Client: The target is a protein, or perhaps one domain of it, from Photorhabdus luminescens subsp. laumondii TTO1: MIAVDTNIVLRYLLQDDANQSQKANALFEGKQKILITDVVLVETIWTLRGKRYLLPKEALIEVLHRLIEEPNVVFEDGHALWCALDDYINAKPIKCGGKTKQADFADALIVNKSQRYGIKNKKSVSPLYTFDKAALEIDGTEEP

The starting design is a 72-residue minibinder: MDPQALVQFFRNELPSMTPEEAREKVKELFEEEGVDDEREAERYANFFAFLVKSYKRYGRNIALRALIKFLR

Structure prediction before any mutation:
Amino acid sequence: MIAVDTNIVLRYLLQDDANQSQKANALFEGKQKILITDVVLVETIWTLRGKRYLLPKEALIEVLHRLIEEPNVVFEDGHALWCALDDYINAKPIKCGGKTKQADFADALIVNKSQRYGIKNKKSVSPLYTFDKAALEIDGTEEP
Amino acid sequence: MDPQALVQFFRNELPSMTPEEAREKVKELFEEEGVDDEREAERYANFFAFLVKSYKRYGRNIALRALIKFLR
Repeated sequence: MIAVDTNIVLRYLLQDDANQSQKANALFEGKQKILITDVVLVETIWTLRGKRYLLPKEALIEVLHRLIEEPNVVFEDGHALWCALDDYINAKPIKCGGKTKQADFADALIVNKSQRYGIKNKKSVSPLYTFDKAALEIDGTEEP
Repeated sequence: MDPQALVQFFRNELPSMTPEEAREKVKELFEEEGVDDEREAERYANFFAFLVKSYKRYGRNIALRALIKFLR
């Protein structure tokens, strides 16, 4: 099993550098399992959404679907990842300061990883406290 | 929800279903098991609808690997 950082994932997804993307392809198309950690997932989605790539929400969802379908990719917790994706898709937009805001994928992953920790350790982990009004649309969150 | 029952559903029934049929069948399985969590049922239903799409697009092995990632 090998692991990859955010830049390797981005070169593979975007195919935007002839040399580095070819090297990334060789890793993903190889025989070894590839760990993508939660930190790399969050950073990948933030970078793709951010100023450099400006991907809309629908494209970010498709990226996550594609990574789940990648034959050699494994995750820290694939159940938490799917539930985070589902919450990200279904979180209601809110109005804040005259602008529409929505929960980020990272917000949904934080909530779902917290809940999975509780399940795996037979402990109650509830609620997740947040100051982010958009994140409050995700089940299991509260404002302190 | 019993992971073995979900794997058998994947192997025996899912390949012949539409995404919506899979979604409805998963909700039925939750009712039969007496699981009274509508949100959890919806998450599983949406996942199995996705699995049908993956199965038809990429075949059984990719869809099975996605299922194993979800059940862990």

What is the site like?

Consultant: It is mostly helical. Target Ile68, His79 and Trp82 offer surfaces to pack against, flanked by acidic Glu69, Asp86, Asp87 and Asp139. The binder meets it with its third and fourth helices. The structures and binding effects we discuss are all computed predictions, not measurements.

Client: The first step edits the binder with F50V+R65M+R72K. Phe50 rests against target His65, Ile68, Glu69 and Trp82, Arg65 hydrogen-bonds to target Pro71's backbone, and Arg72 grazes target Arg116. Good or bad for binding?

Consultant: Very bad, by prediction, with no reliable placement on the target. Valine may be too small to span Phe50's patch, though three edits share the blame.

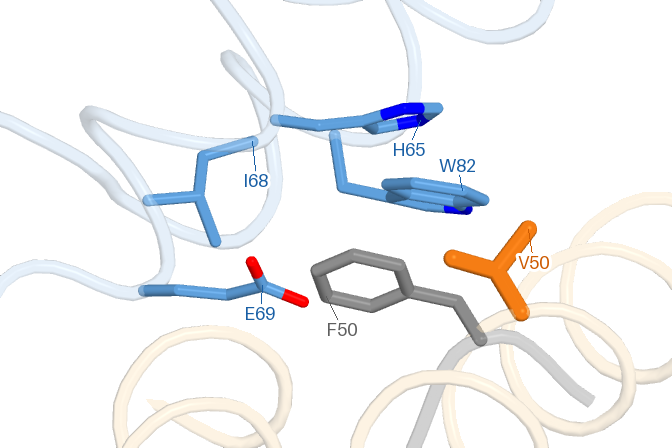
F50V beside target His65, Ile68, Glu69 and Trp82, with the old side chain gray, the new one orange and target residues blue. Each close-up shows one of several predicted models, with close polar atoms joined by dashes; the text follows the consensus of the predictions, so the two can differ.

Client: Binder Tyr44 and Phe70 both lie against target His79, and Phe70 also meets Trp82. Does Y44G+F50Y+F70V undermine what the starting design does well?

Consultant: Yes, severely: no convincing complex is predicted. Removing both rings around target His79 probably leaves too little surface to pack with.

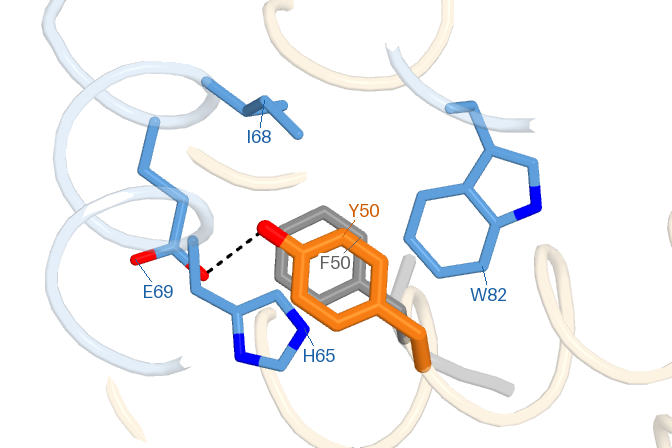
F50Y with target His65, Ile68, Glu69 and Trp82.

Client: Suppose someone swaps in Y44V+K69E+F70L. Binder Lys69 hydrogen-bonds to the backbone of target Ile68, Glu70 and Val73. Is that an upgrade?

Consultant: No, a large predicted downgrade, and the binding position is uncertain. The same two rings go, and glutamate cannot donate hydrogen bonds to backbone carbonyls as lysine can.

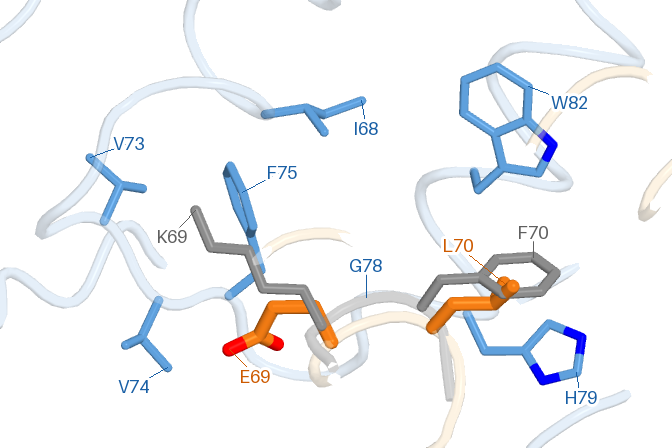
K69E+F70L near target Ile68, Val73, Phe75, His79 and Trp82.

Client: F50Y+A66E changes Phe50 along with Ala66, which just brushes target Ile68. Good or bad?

Consultant: Bad, by a wide predicted margin. Tyr50 keeps target His65 and Trp82 but loses Ile68 and Glu69, and binder Arg39 loses its salt bridge to target Asp87. Added polarity beside a greasy isoleucine may be the cost.

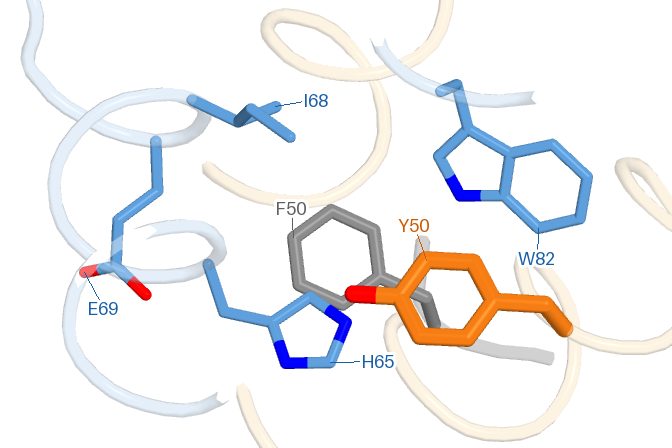
F50Y among target His65, Ile68, Glu69 and Trp82.

Client: Binder Asn46 hydrogen-bonds to target Asp86, and Phe47 leans on target Trp82. Does N46Y+F47M undermine the design?

Consultant: Yes, predicted binding weakens. Tyr46 reaches target His65, Leu85 and Ile89, and Met47 still meets Trp82, but binder Tyr44 leaves target His79. The new packing may not repay the bond and ring given up.

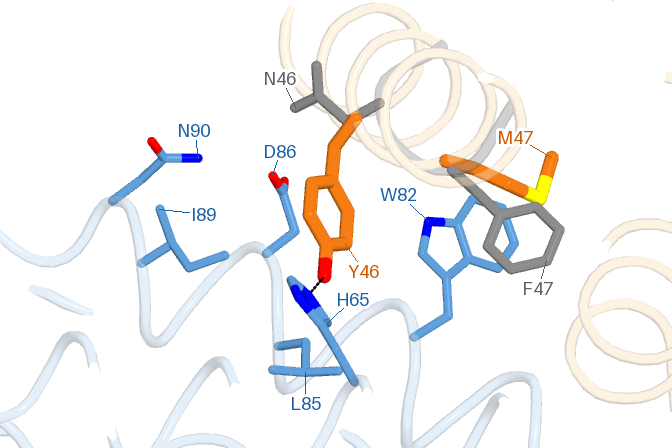
N46Y+F47M with target His65, Trp82, Leu85, Asp86 and Ile89.

Client: Would R39N+Y44T be an upgrade? Arg39 forms salt bridges with target Asp87 and Asp139, while Tyr44 covers target His79.

Consultant: No, a steep predicted downgrade, without a dependable docking position. Short, neutral replacements probably sacrifice both charge pairing and ring packing.

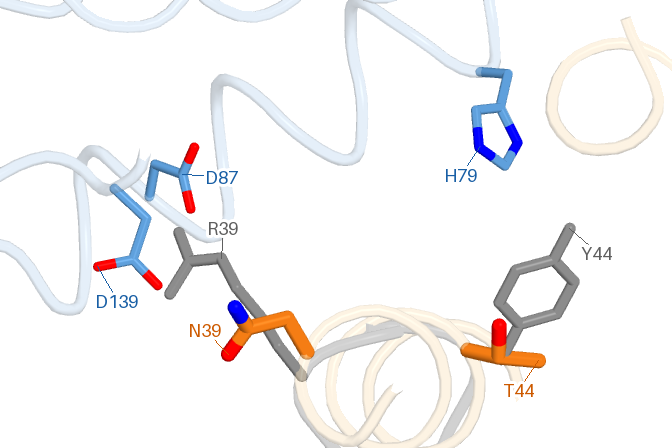
R39N+Y44T overlaid on the starting design's pose, with target His79, Asp87 and Asp139.

Client: F47I+F50Y+I62A alters both phenylalanines on the third helix, plus Ile62, which touches target Glu69. Good or bad?

Consultant: Bad, the predictions say. Ile47 retains target Trp82 and Tyr50 hydrogen-bonds to target Glu69, but Tyr50 misses Ile68 and Ala62 hardly reaches Glu69. Thinner packing plausibly outweighs the new bond.

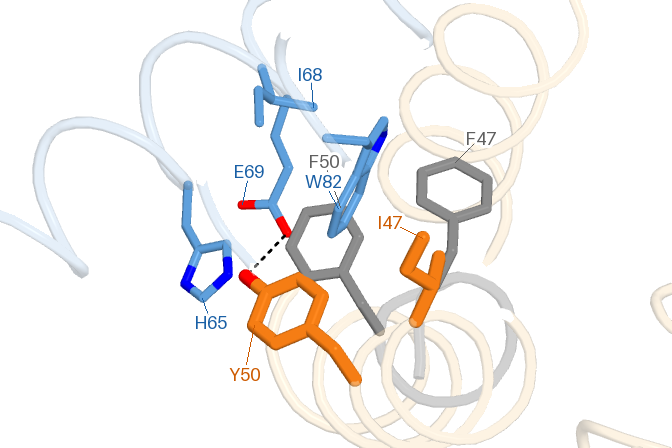
F47I+F50Y beside target His65, Ile68, Glu69 and Trp82.

Client: Binder Glu42 has no lasting contact, and Arg72 only skims target Arg116. Does E42R+R72Q undermine what already works?

Consultant: No, it builds on it in the predictions, and becomes the current lead. Arg42 forms salt bridges with target Asp86 and Asp87 and lies against Asn90. Gln72 touches target Asp77 and hydrogen-bonds to Gly78's backbone and, through its own backbone, to Arg116. Both edits remove a charge near a like charge, so either could be responsible.

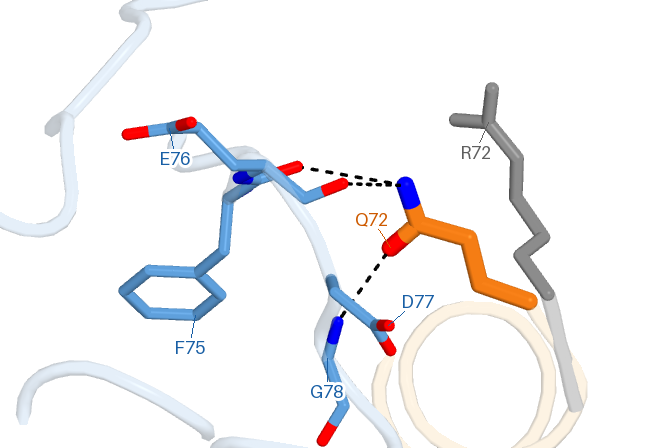
R72Q with target Phe75, Glu76, Asp77 and Gly78.

Client: Suppose R39F+R42K replaces the two arginines bridging target Asp86, Asp87 and Asp139. An upgrade?

Consultant: No, a predicted downgrade. Phe39 merely rests on target Asp139, and Lys42 finds no stable partner. Positive charge alone may not suffice at 42, where arginine's broad tip can engage neighboring acids together.

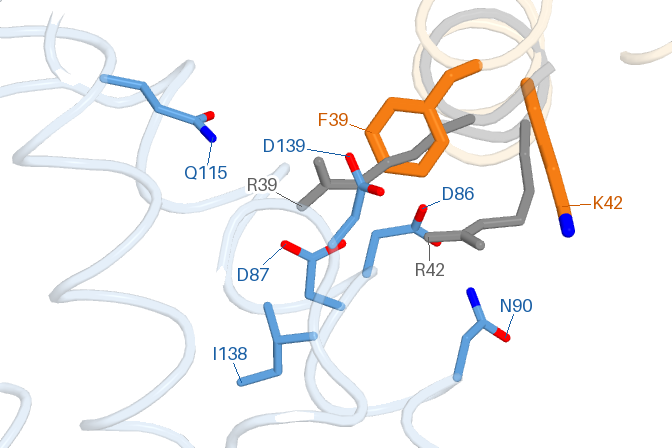
R39F+R42K near target Asp86, Asp87, Asn90 and Asp139.

Client: R39L+Y44Q revisits Arg39, at target Asp87 and Asp139, and Tyr44, at target His79. Good or bad?

Consultant: Very bad for predicted binding. Leu39 touches target Asp139 without any salt bridge, and Gln44 loses target His79. Neither seems to supply the chemistry it replaces.

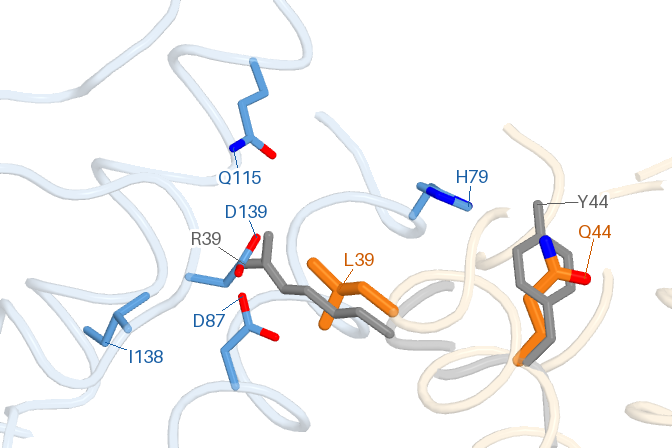
R39L+Y44Q with target His79, Asp87 and Asp139.

Client: Binder Lys69 and Gln72 both hydrogen-bond to target backbone, at residues including Val73 and Gly78. Does K69F+Q72G undermine the current lead?

Consultant: Yes, modelled binding falls. Phe69 nestles among target Ile68, Phe75, Gly78, Leu81 and Trp82, but the hydrogen bonds vanish and Gly72 holds nothing. Extra hydrophobic contact apparently cannot cover those combined losses.

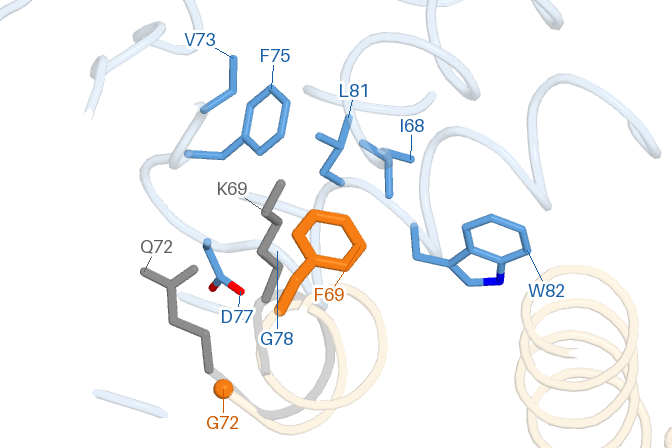
K69F+Q72G among target Ile68, Val73, Phe75, Asp77, Gly78 and Trp82.

Client: Would S54D+Y58Q+F70L be an upgrade? Ser54 hydrogen-bonds to target Glu69, Tyr58 lies against it, and Phe70 meets target His79 and Trp82.

Consultant: No, a major predicted downgrade, with no trustworthy bound arrangement. Asp54 would face another acid, and losing the ring at 70 may add to the damage.

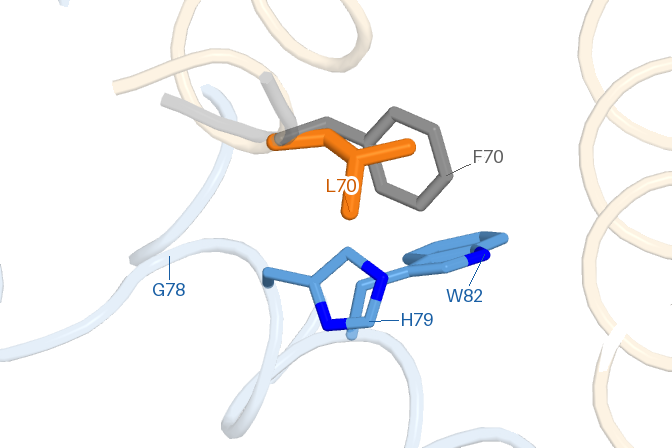
F70L beside target Gly78, His79 and Trp82.

Client: R39E+R65K changes the arginine paired with target Asp87 and Asp139 and the one bonded to target Pro71. Good or bad?

Consultant: Bad, with a large predicted loss. Lys65 still touches target Pro71, without the hydrogen bond. Glu39 sits near target Asp139, and binder Arg42 loses target Asp87, so repulsion is the likelier culprit.

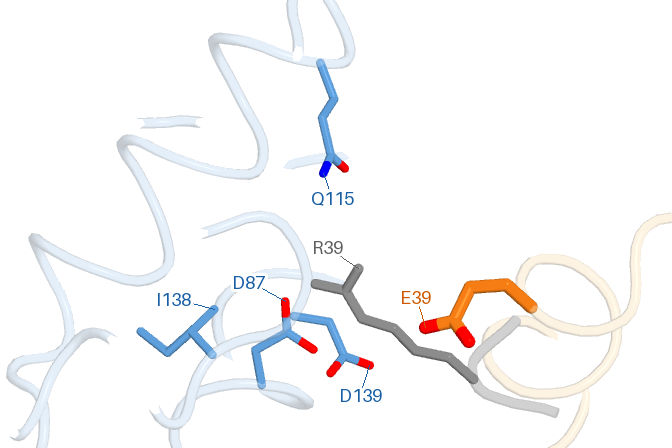
R39E with target Asp87, Gln115, Ile138 and Asp139.

Client: Binder Glu40 grazes target His79, Asn46 bonds to target Asp86, and Phe50 covers the patch around target Ile68. Does E40Q+N46D+F50W undermine the current lead?

Consultant: Yes, it is expected to bind less well. Gln40 changes little and Trp50 keeps Phe50's partners, but Asp46 puts negative charge beside target Asp86. That looks costly, although tryptophan's bulk may contribute.

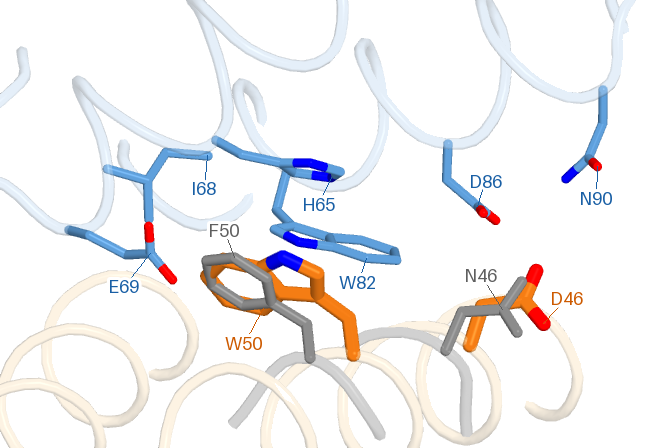
N46D+F50W near target His65, Ile68, Glu69, Trp82 and Asp86.

Client: Suppose N46K+F50H+A66W goes in, changing those same residues at 46 and 50 plus Ala66, at the edge of target Ile68. An upgrade?

Consultant: No, a predicted downgrade. Lys46 pairs with target Asp86, and Trp66 covers much of Phe50's former patch, while His50 keeps only target Trp82. However, binder Arg42 loses its salt bridges and Arg39 loses target Asp87, so the gains seem to displace established contacts.

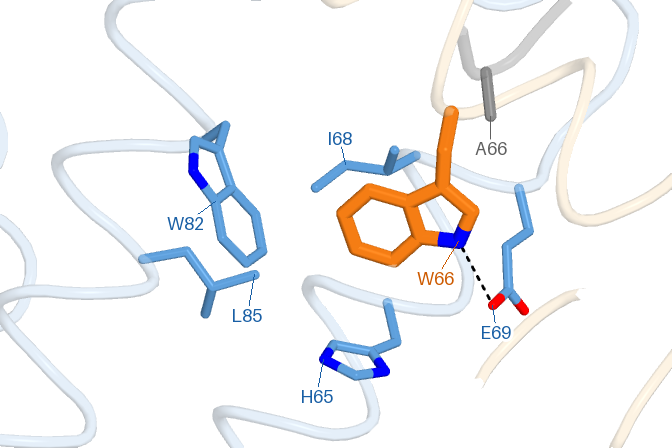
A66W with target His65, Ile68, Glu69, Trp82 and Leu85.

Client: Binder Arg43 touches target Cys83 and Asp86, pairs with Asp87 and hydrogen-bonds to Asn112 and Trp82. Asn61 has no regular partner, and Arg65 bonds to target Pro71. Is R43H+N61E+R65S good or bad?

Consultant: Good, by prediction, and it becomes the current lead. His43 preserves the packing and the backbone bond to target Trp82, and hydrogen-bonds to Asp87. Binder Arg39 now bonds to target Asn112 and Gln115, perhaps because a cluster of arginines is less crowded. Glu61 makes no stable contact and Ser65 scarcely reaches target Pro71, but no edit can be credited alone.

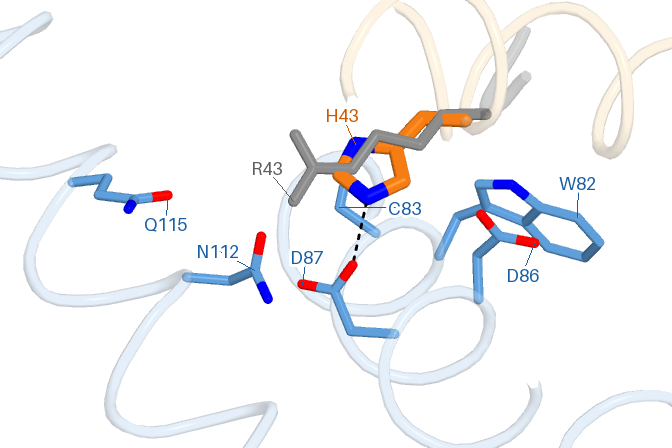
R43H among target Trp82, Cys83, Asp86, Asp87, Asn112 and Gln115.

Client: Binder Val35 sits in a loop without steady contact, and Tyr58 rests on target Glu69. Does V35D+Y58L undermine the current lead?

Consultant: No, it keeps pace in predicted binding, but is not carried forward. Asp35 stays clear, Leu58 still meets target Glu69, and binder Arg57 gains a salt bridge to it. A ring seems unnecessary at 58.

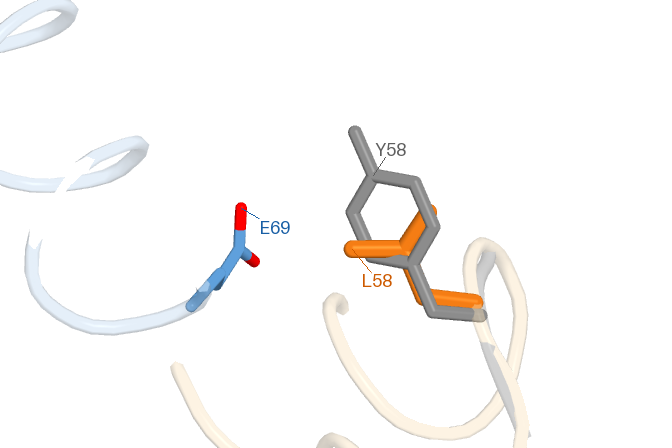
Y58L beside target Glu69.

Client: Would Y44R+S54D be an upgrade? Tyr44 lies on target His79, and Ser54 hydrogen-bonds to target Glu69.

Consultant: No, a large predicted downgrade. Arg44 finds no lasting contact, Asp54 confronts target Glu69, and binder Phe50 slips off target Ile68. Lost packing and repulsion probably compound each other.

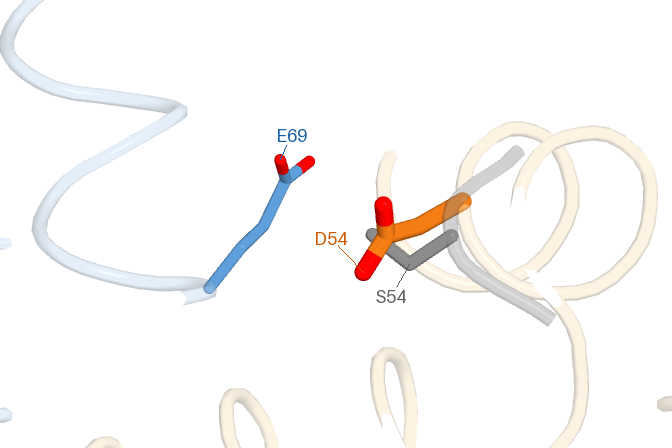
S54D beside target Glu69.

Client: Which design comes out best overall?

Consultant: The one combining E42R+R72Q with R43H+N61E+R65S. It is predicted to bind far better than the start, with a confidently modelled interface: MDPQALVQFFRNELPSMTPEEAREKVKELFEEEGVDDEREARHYANFFAFLVKSYKRYGREIALSALIKFLQ

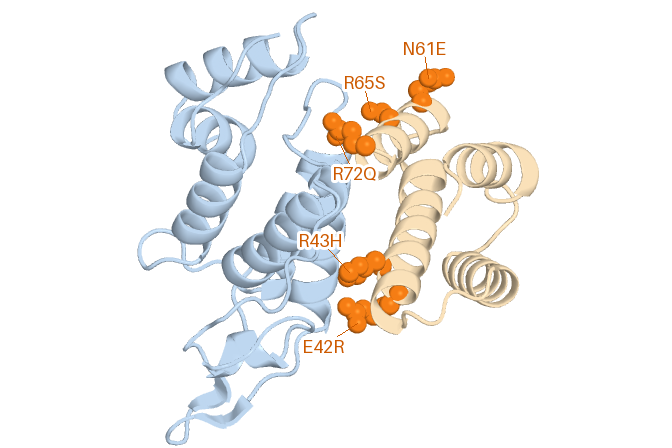
The final complex, with the target pale blue, the binder pale orange and side chains that differ from the start as orange spheres.

Client: What does this target want from a binder?

Consultant: The predictions favor aromatic packing flanked by well-placed positive charge. Binder Phe47, Phe50 and Phe70 surround target Trp82, Phe50 also covers Ile68, and Tyr44 and Phe70 meet His79. Every step altering one of these rings fares worse, especially at 44 and 70, though always alongside other edits.

At the target's Asp86, Asp87 and Asp139 patch, they favor binder arginines at 39 and 42, with histidine at 43 and neutral Asn46 supplying hydrogen bonds. They also favor Lys69 and Gln72 bonding to target backbone, and Ser54 bonding to target Glu69. Positions 58 and 65 appear more forgiving.

The predictions argue against acids at binder positions 39, 46 and 54, against shrinking the central rings, and against adding bulky contacts at the expense of existing salt bridges and hydrogen bonds.